# Fitting an antibody to the loops of leukocyte cell-derived chemotaxin-2

This site on human leukocyte cell-derived chemotaxin-2 poses an awkward chemical problem. It is mostly loops, with positive charges, aromatic rings and exposed backbone close together, so a binder must cover nonpolar surface while compensating polar groups for the water they lose. All structures and outcomes here come from a structural model, so they are plausible predictions that have not been checked experimentally.

Target sequence: GPWANICAGKSSNEIRTCDRHGCGQYSAQRSQRPHQGVDILCSAGSTVYAPFTGMIVGQEKPYQNKNAINNGVRISGRGFCVKMFYIKPIKYKGPIKKGEKLGTLLPLQKVYPGIQSHVHIENCDSSDPTAYL

Starting antibody Fv: VH: EVQLVQSGAEVKKPGSSVKVSCKASGGTSTPATVSWVRQAPGQGLEWMGVILTKSSYKNYAQKFQGRVTITADESTSTAYMELSSLRSEDTAVYYCARREIDLLSDPKDYYWGQGTLVTVSS VL: NFMLTQPHSVSESPGKTVTISCTRSSGSNEDLTVQWYQQRPGSAPTTVIYDNSNRPSGVPDRFSGSIDSSSNSASLTISGLKTEDEADYYCQSIDQSSDVDVFGGGTKLTVL

Computed backbone of the complex, before any changes:
């Protein structure tokens, strides 16, 4: 697909399968509503890259309360708009190029022991992003 | 609050199978892990395996691989553990333990069933 | 998979503080995340600590959990000991490489 590889050290954007905390594909069952994006396998501390050229528009936090992984960003450009969770970004606003370092992955397994570590990426309209990977 | 009610005690002969049920009240629409843990008389806790309800995910301890089958019936909110080729060493209390999957809130619901005694004797 | 080692027994007087250790065997670089279970005689286990240091609702604040990464270990600390705390205590973690649960051997706490 048109998006760059999101995680350093990976040859492709591999979608998380299933583990004791759930499944990573778009629309996988969750407690309140189906999974709104896809989970891309990525180890804690790895460099995360921007999937496309655009602007980092602001911070996106997936949770209401503090925990070790409650961070992320919104990026828009080139006809795309995504939220990316579980990232400590290098900045919260400004330009970013496809494949450029966006940040580092936060330690999901400290919050969810046994989870397949990943970046969560979703389209801003909650549509299925799978074809772009 | 979820309550877990397990099926009653069983007496089994060697070589047979047992299927223990674990019914959850109150938490049926939410995906959950259900783990099975056994405790032989005078011994510690031994993990057997886990299922994530509403998914295909299962995993078993290597010791029980090939003898244990863990399943879930979503319509009745009941998980099952079946252990085959029973031996006297399988005499134990079998527990289910349930944790709901909610990535948006702090987990606090590690609930245990009351236990099911399975006695394997000739 | 790794092993979790606990002392076989500990004892202490009412009102005092006890610490129960749980040491993971060498060879893992994974973060250590530990649950603690209390089991009174004749009863099912109950959770007293999850994710290293959190208490479920209804567990008294005299129960606390901690991790020491340098010694690859976890501790359950019970202060202000009461006779009702007399029980077996088990630590449990997850071997994330194989996604299996590992239990410690259990510690019998006697309150004298």
């Amino acid at each position: 697909g048109p998006w760059a590889n999101i995680c350093a050290g990976k040859s492709s954007n591999e979608i998380r399968t299933c583990d004791r905390h759930g499944c990573g594909q778009y629309s996988a069952q969750r407690s309140q509503r189906p999974h709104q994006g896809v989970d891309i396998l990525c180890s804690a501390g790895s460099t995360v890259y921007a999937p496309f050229t655009g602007m980092i528009v602001g911070q996106e936090k997936p949770y209401q309360n503090k925990n070790a992984i409650n961070n992320g960003v919104r990026i828009s450009g080139r006809g795309f708009c995504v939220k990316m969770f579980y990232i400590k970004p290098i900045k919260y606003k400004g330009p970013i190029k496809k494949g450029e370092k966006l940040g580092t992955l936060l330690p999901l397994q400290k919050v969810y022991p046994g989870i397949q570590s990943h970046v969560h990426i979703e389209n801003c309209d909650s549509s299925d992003p799978t074809a772009y990977l | 609050e979820v309550q877990l009610v397990q099926s009653g005690a069983e007496v089994k002969k060697p070589g047979s199978s047992v299927k223990v049920s674990c019914k959850a009240s109150g938490g049926t629409s939410t995906p959950a892990t259900v783990s099975w843990v056994r405790q032989a008389p005078g011994q510690g806790l031994e993990w057997m395996g886990v299922i994530l309800t509403k998914s295909s995910y299962k995993n078993y301890a290597q010791k029980f691989q090939g003898r244990v089958t863990i399943t879930a019936d979503e319509s009745t909110s009941t998980a099952y553990m079946e252990l085959s080729s029973l031996r006297s060493e399988d005499t134990a209390v079998y527990y289910c333990a349930r944790r709901e999957i909610d990535l948006l809130s702090d987990p606090k619901d590690y609930y245990w069933g009351q236990g099911t005694l399975v006695t394997v004797s000739s | 998979n790794f092993m979790l080692t606990q002392p076989h027994s500990v004892s202490e007087s009412p009102g005092k503080t006890v610490t129960i250790s749980c040491t993971r065997s060498s060879g893992s670089n994974e973060d250590l995340t530990v649950q603690w279970y209390q089991q009174r005689p004749g009863s099912a286990p109950t959770t007293v600590i999850y994710d290293n240091s959190n208490r479920p609702s209804g567990v008294p604040d005299r129960f606390s959990g901690s991790i020491d990464s340098s010694s690859n270990s976890a501790s359950l600390t019970i202060s202000g000991l009461k006779t009702e705390d007399e029980a077996d205590y088990y630590c449990q973690s997850i071997d994330q490489s194989s996604d299996v649960d590992v239990f410690g051997g259990g510690t019998k706490l006697t309150v004298l």

Numbering is sequential along each chain. Antibody residues are labelled heavy or light, and each design is compared with the parent, the best design so far.

## CDR-H3 and the target's aromatic patch

Mutating heavy Asp106 to Gly is predicted to improve binding, and this design becomes the parent. The aspartate has no steady partner, and glycine only grazes target Tyr63 and Tyr112. Elsewhere, heavy Ile101 gains backbone hydrogen bonding to target Ser31, and heavy Thr33 bonds to the backbone of target Arg20. Removing an unpaired charge may let the loop settle differently.

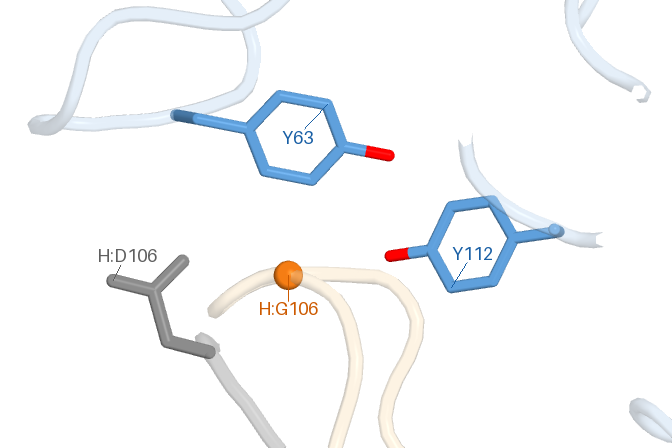
Heavy Asp106 to Gly near target Tyr63 and Tyr112, with the old side chain in gray overlaid on the new pose, the new residue in orange and target residues in blue. Throughout, dashed lines are the polar contacts of just the one model drawn; some don't hold up in repeat predictions, and the text doesn't count them.

Combining heavy Lys54 to Ser, heavy Leu103 to Phe and light Thr33 to Val outperforms the parent in silico, and all three are carried forward. The leucine rests on target Tyr112, whereas the phenyl ring also reaches His21, Arg30 and Ile115. The serine settles against target Gln29, and the valine trades a hydrogen bond to the target Lys110 backbone for packing. The broader ring is an attractive explanation, but this design cannot apportion credit.

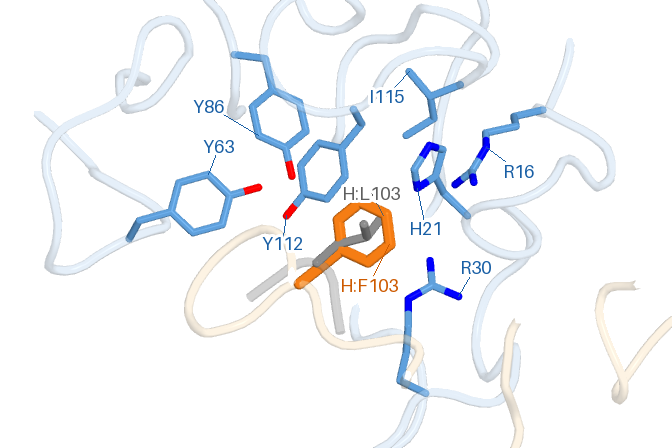
Heavy Leu103 to Phe among target His21, Arg30, Tyr112 and Ile115.

## CDR-H2 and the light-chain rim

Heavy Leu52 to His, heavy Ser105 to Thr and light Leu32 to Thr are together predicted to be neutral, so the parent stays. Histidine extends the leucine's contact with target Gly22 to Arg20 and His21, while both threonines remain peripheral. Heavy Pro31 loses its packing against target Gln29 and Arg30, which may offset the gain.

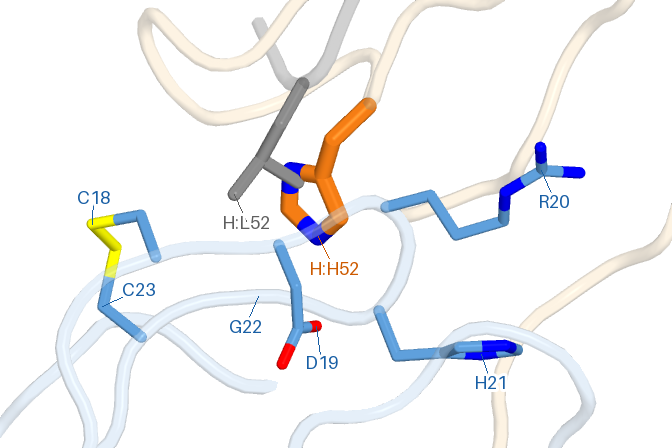
Heavy Leu52 to His beside target Arg20, His21 and Gly22.

Light Gln96 to Asn leaves predicted binding about the same and is not adopted. The shorter amide still bonds to the target Gly114 backbone and touches Gln109, but gives up the Gln109 backbone bond and contact with Pro113.

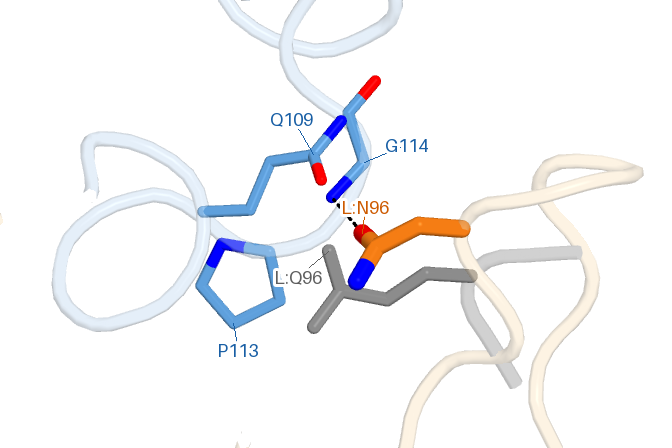
Light Gln96 to Asn with target Gln109, Pro113 and Gly114.

No change in affinity is expected from light Glu30 to Asp, which is set aside. Neither acid holds a steady contact with the target, and the charge is conserved.

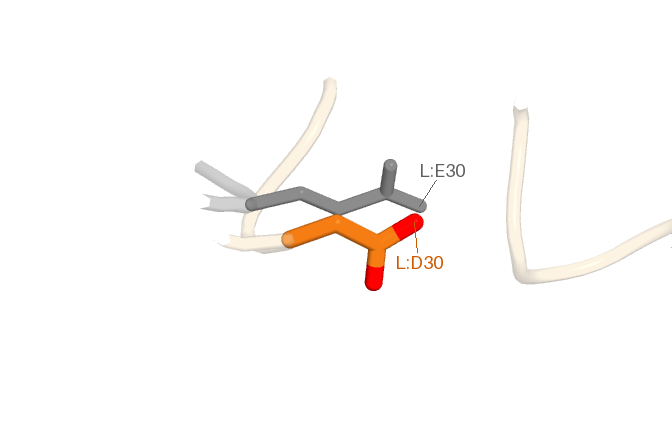
Light Glu30 to Asp, with no target residue near enough to draw.

A design with heavy Leu52 to Asp, heavy Phe103 to Leu and heavy Gly106 to Asp roughly matches the parent in silico and does not replace it. Leucine loses the ring's contact with target His21, but its backbone bonds to target Tyr63, Tyr86 and Tyr112. Heavy Asp52 bonds to the target Gly22 backbone, and heavy Asp106 to target Asn65. These polar contacts may compensate for lost packing.

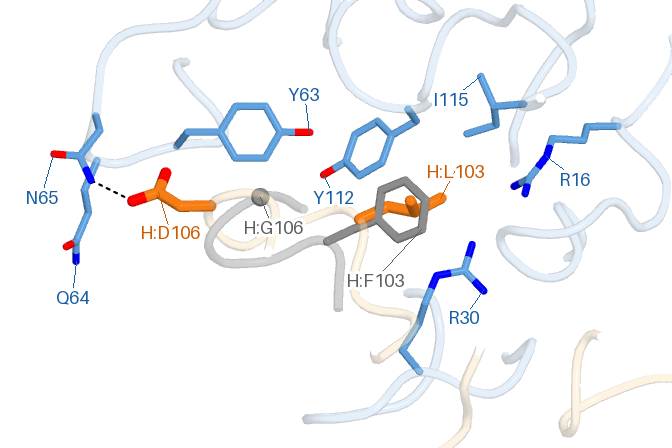
Heavy Phe103 to Leu and Gly106 to Asp near target Arg30, Tyr63, Asn65 and Tyr112.

Reverting light Val33 to Thr is predicted to be neutral, and valine stays. Both branched side chains lie against target Pro113, and the hydroxyl restores the bond to the Lys110 backbone. Valine therefore probably contributed little to the earlier triple mutation.

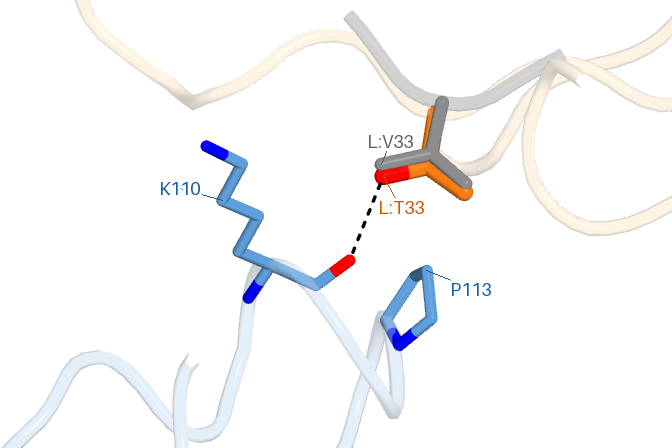
Light Val33 to Thr beside target Lys110 and Pro113.

## The heavy-chain loops around target Arg20 and Ser31

Pairing heavy Thr33 to Ser with heavy Ile101 to Val makes little difference to computed binding, so neither is kept. Serine loses the bond to the target Arg20 backbone, although heavy Val50 and Leu52 now press against that arginine. The new valine retains target His21 and a bond to Ser31 but no longer reaches Arg30.

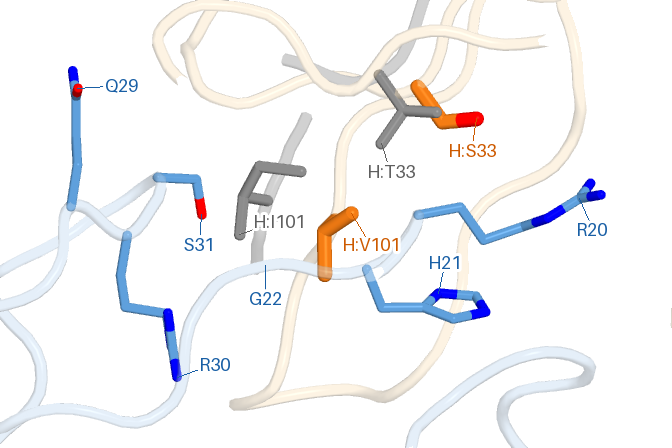
Heavy Ile101 to Val and Thr33 to Ser with target Arg20, His21, Arg30 and Ser31.

Heavy Phe103 to Leu and heavy Gly106 to Asp, this time by themselves, are predicted to impair binding and are dropped. Leucine keeps target Tyr112 and Ile115 but loses His21 and Arg30, and new hydrogen bonds, including the aspartate's to target Asn65, apparently do not cover the cost. The same pair is neutral alongside heavy Asp52, which suggests that residue compensates in that setting.

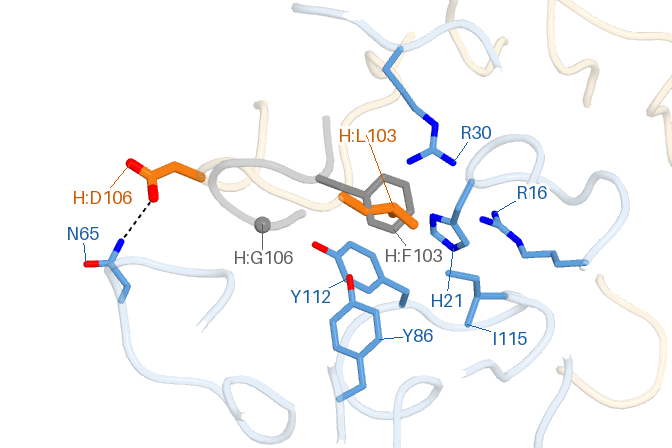
Heavy Phe103 to Leu and Gly106 to Asp among target His21, Arg30, Asn65 and Tyr112.

With heavy Leu52 to Asn and heavy Tyr57 to Trp, expected affinity holds level and the parent is retained. The indole covers the same target residues as the phenol: Cys18, Asp19 and Arg20. Asparagine gains a bond to the target Arg20 backbone as heavy Thr33 loses its own, which looks like an even exchange.

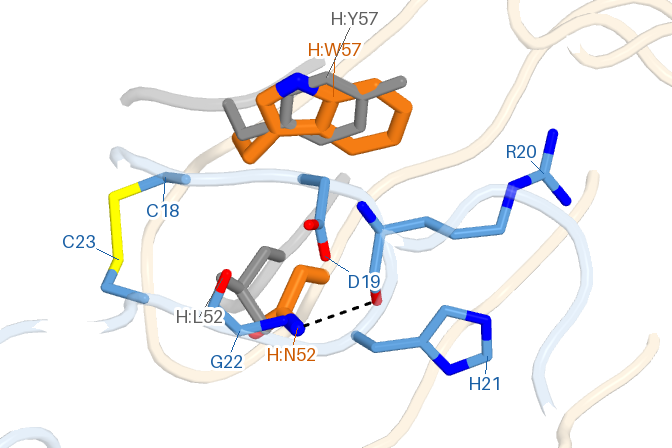
Heavy Tyr57 to Trp and Leu52 to Asn along target Cys18, Asp19 and Arg20.

Introducing heavy Ser105 to Tyr and heavy Gly106 to Tyr is predicted to destabilize the complex, and the design is discarded. The small residues only brush the target, while the rings reach its Gln32 and Val111, respectively. However, heavy Leu104 loses target Gln32 and heavy Ile101 loses target Arg30, so the combined bulk may displace the loop.

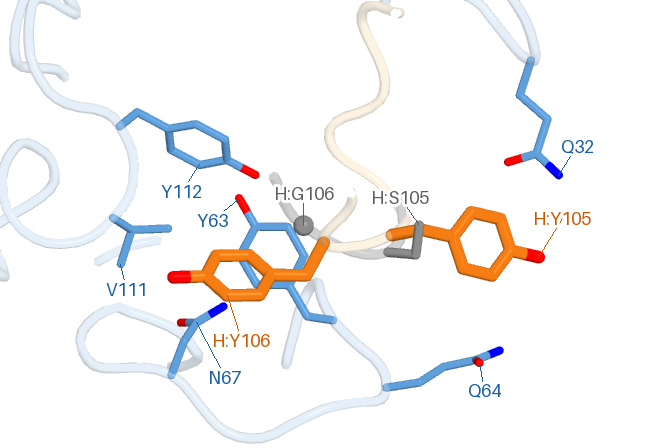
Heavy Ser105 to Tyr and Gly106 to Tyr near target Gln32, Tyr63 and Val111.

Heavy Leu104 to Gly underperforms in silico, so leucine stays. Its packing against target Gln32 disappears, and glycine merely skims target Pro62, Tyr63 and Gln64. Lost side-chain surface, extra backbone freedom or both could explain the penalty.

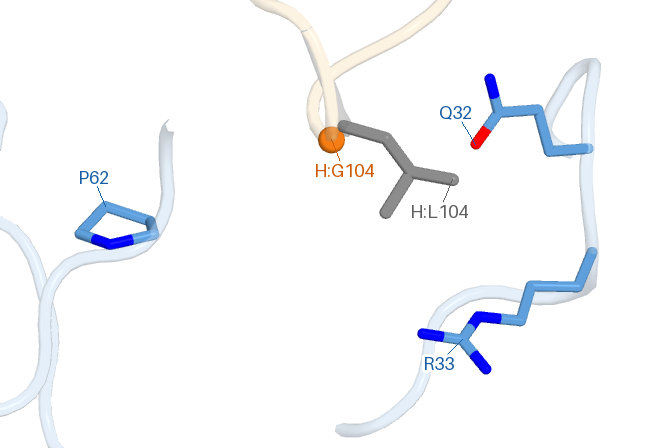
Heavy Leu104 to Gly with target Gln32, Arg33 and Pro62.

Together, heavy Leu52 to Asp, heavy Ile101 to Val and light Asp31 to Glu are expected to reduce affinity and are not kept. Glutamate gains a salt bridge to target Lys110, but valine loses the hydrogen bonding to target Ser31, and heavy Phe103 slips off target His21. Heavy Asp52 touches target Arg20 without forming a salt bridge. No single mutation can be blamed.

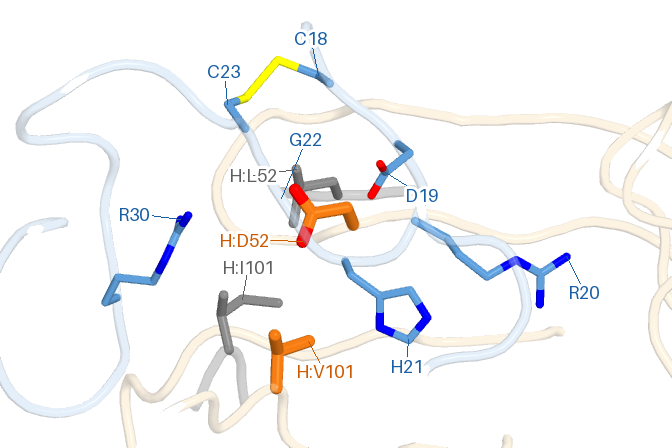
Heavy Ile101 to Val and Leu52 to Asp near target Arg20, His21, Gly22 and Arg30.

Heavy Ile101 to His with heavy Gly106 to Met is predicted to be neutral, leaving the parent in place. Histidine preserves contact with target His21 and a backbone bond to Ser31, while methionine reaches target Val111. Heavy position 106 can evidently hold a sizeable side chain, at least in this combination.

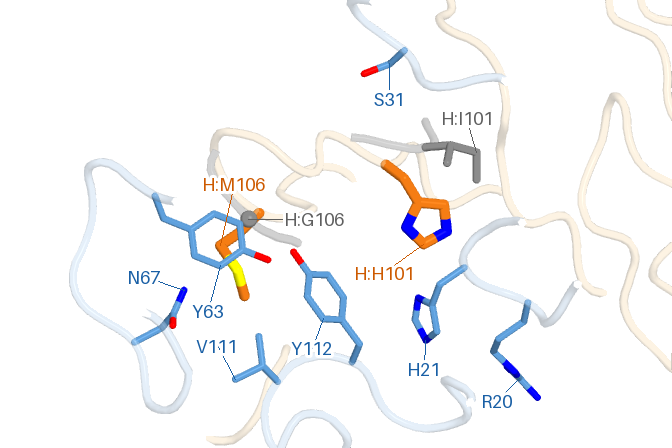
Heavy Ile101 to His and Gly106 to Met with target His21, Ser31 and Val111.

## The CDR3 loops of both chains and their neighbours

The pairing of heavy Glu100 to Ser and light Asp101 to Tyr is predicted to be strongly deleterious and is rejected. In the parent, the glutamate bonds to target Ser31 and the aspartate forms a salt bridge with target Arg20. The mutant cannot be placed reliably on the target, so its contacts are unknown. Many neutral designs also lose the glutamate's bond, making the salt bridge the likelier cause, though neither mutation is tested alone.

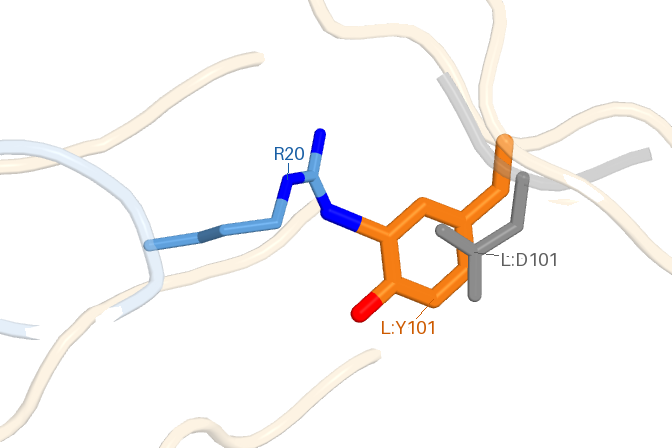
Light Asp101 to Tyr beside target Arg20.

Heavy Ile101 to Val plus light Gln96 to Asn is predicted to improve binding slightly, giving a new parent. Valine keeps target His21 and a bond to Ser31, and asparagine keeps target Gln109 and Gly114. Both shed other contacts, but heavy Val50 and Leu52 close in on target Arg20, with the leucine also meeting His21. That snugger fit may explain the small gain, although each mutation has also appeared in a neutral design.

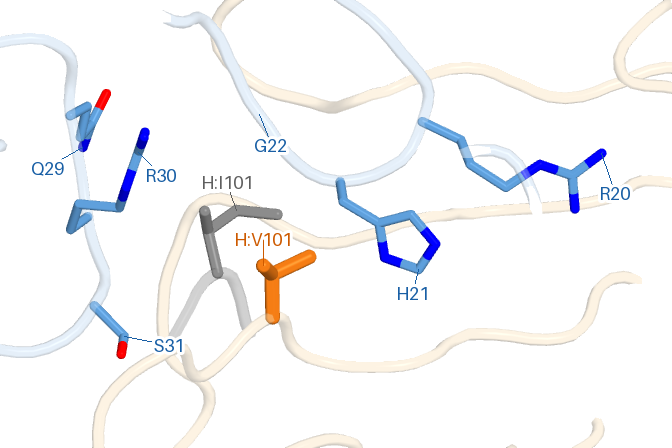
Heavy Ile101 to Val among target Arg20, His21, Arg30 and Ser31.

Modelled binding is essentially unchanged by heavy Thr33 to Ser, heavy Ser105 to Thr and light Leu32 to Thr, which are left out. The new serine touches target Arg20 without bonding to its backbone, while heavy Tyr110 gains a bond to that arginine. Neither new threonine steadily engages the target.

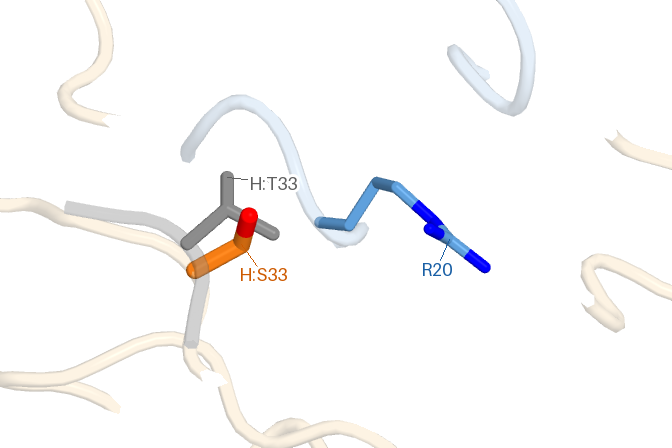
Heavy Thr33 to Ser next to target Arg20.

Heavy Thr30 to Asn, heavy Gly106 to Met and heavy Pro107 to Leu perform on a par with the parent in silico and are not adopted. Asparagine firms up a glancing contact with target Ser31, and methionine stays marginal. Leucine keeps the proline's contact with target Tyr112 but loses Val111.

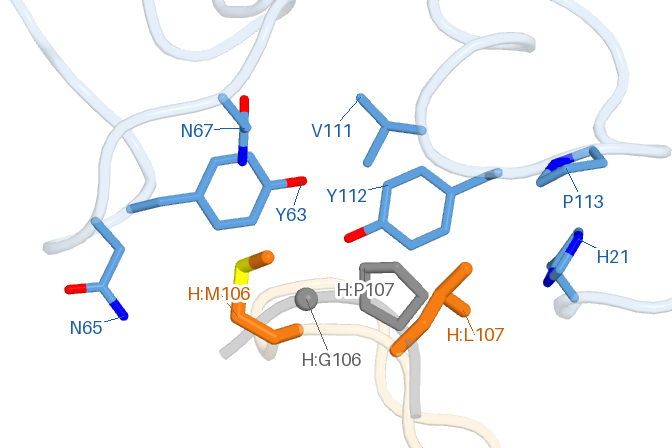
Heavy Pro107 to Leu and Gly106 to Met near target Asn65, Val111 and Tyr112.

## The interface as a whole

The best design carries heavy Lys54 to Ser, Ile101 to Val, Leu103 to Phe and Asp106 to Gly, with light Thr33 to Val and Gln96 to Asn. It is predicted to bind far better than the starting antibody, and its interface is modelled with confidence.

Final sequence: VH: EVQLVQSGAEVKKPGSSVKVSCKASGGTSTPATVSWVRQAPGQGLEWMGVILTSSSYKNYAQKFQGRVTITADESTSTAYMELSSLRSEDTAVYYCARREVDFLSGPKDYYWGQGTLVTVSS VL: NFMLTQPHSVSESPGKTVTISCTRSSGSNEDLVVQWYQQRPGSAPTTVIYDNSNRPSGVPDRFSGSIDSSSNSASLTISGLKTEDEADYYCQSIDNSSDVDVFGGGTKLTVL

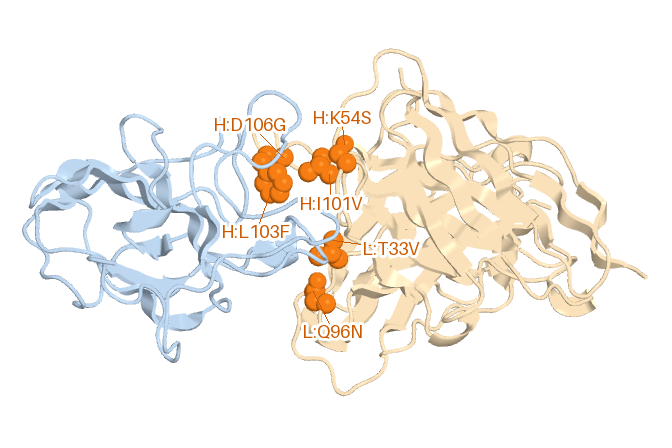
The whole final complex, with the target in pale blue, the binder in pale orange and side chains that differ from the start as orange spheres.

The predictions favor surrounding target Arg20 with both charge and packing. Light Asp99 and Asp101 supply the carboxylates, while heavy Thr33, Val50, Leu52 and Tyr57 and light Ile94 enclose it.

In CDR-H3, they favor a compact hydrophobe at heavy 101, against target His21 with its backbone bonded to Ser31, and leucine at heavy 104 against target Gln32. An aromatic ring at heavy 103, spanning target His21, Arg30, Tyr112 and Ile115, also looks preferable, though it is never tested in isolation. At heavy 106, glycine is favored over aspartate, and methionine is tolerated in combinations.

The rim is more permissive: light 33 accepts valine or threonine, and either amide at light 96 reaches the target Gly114 backbone. The predictions argue against stripping the side chain from heavy 104, placing tyrosines at both heavy 105 and 106, or removing the acids at heavy 100 and light 101 together.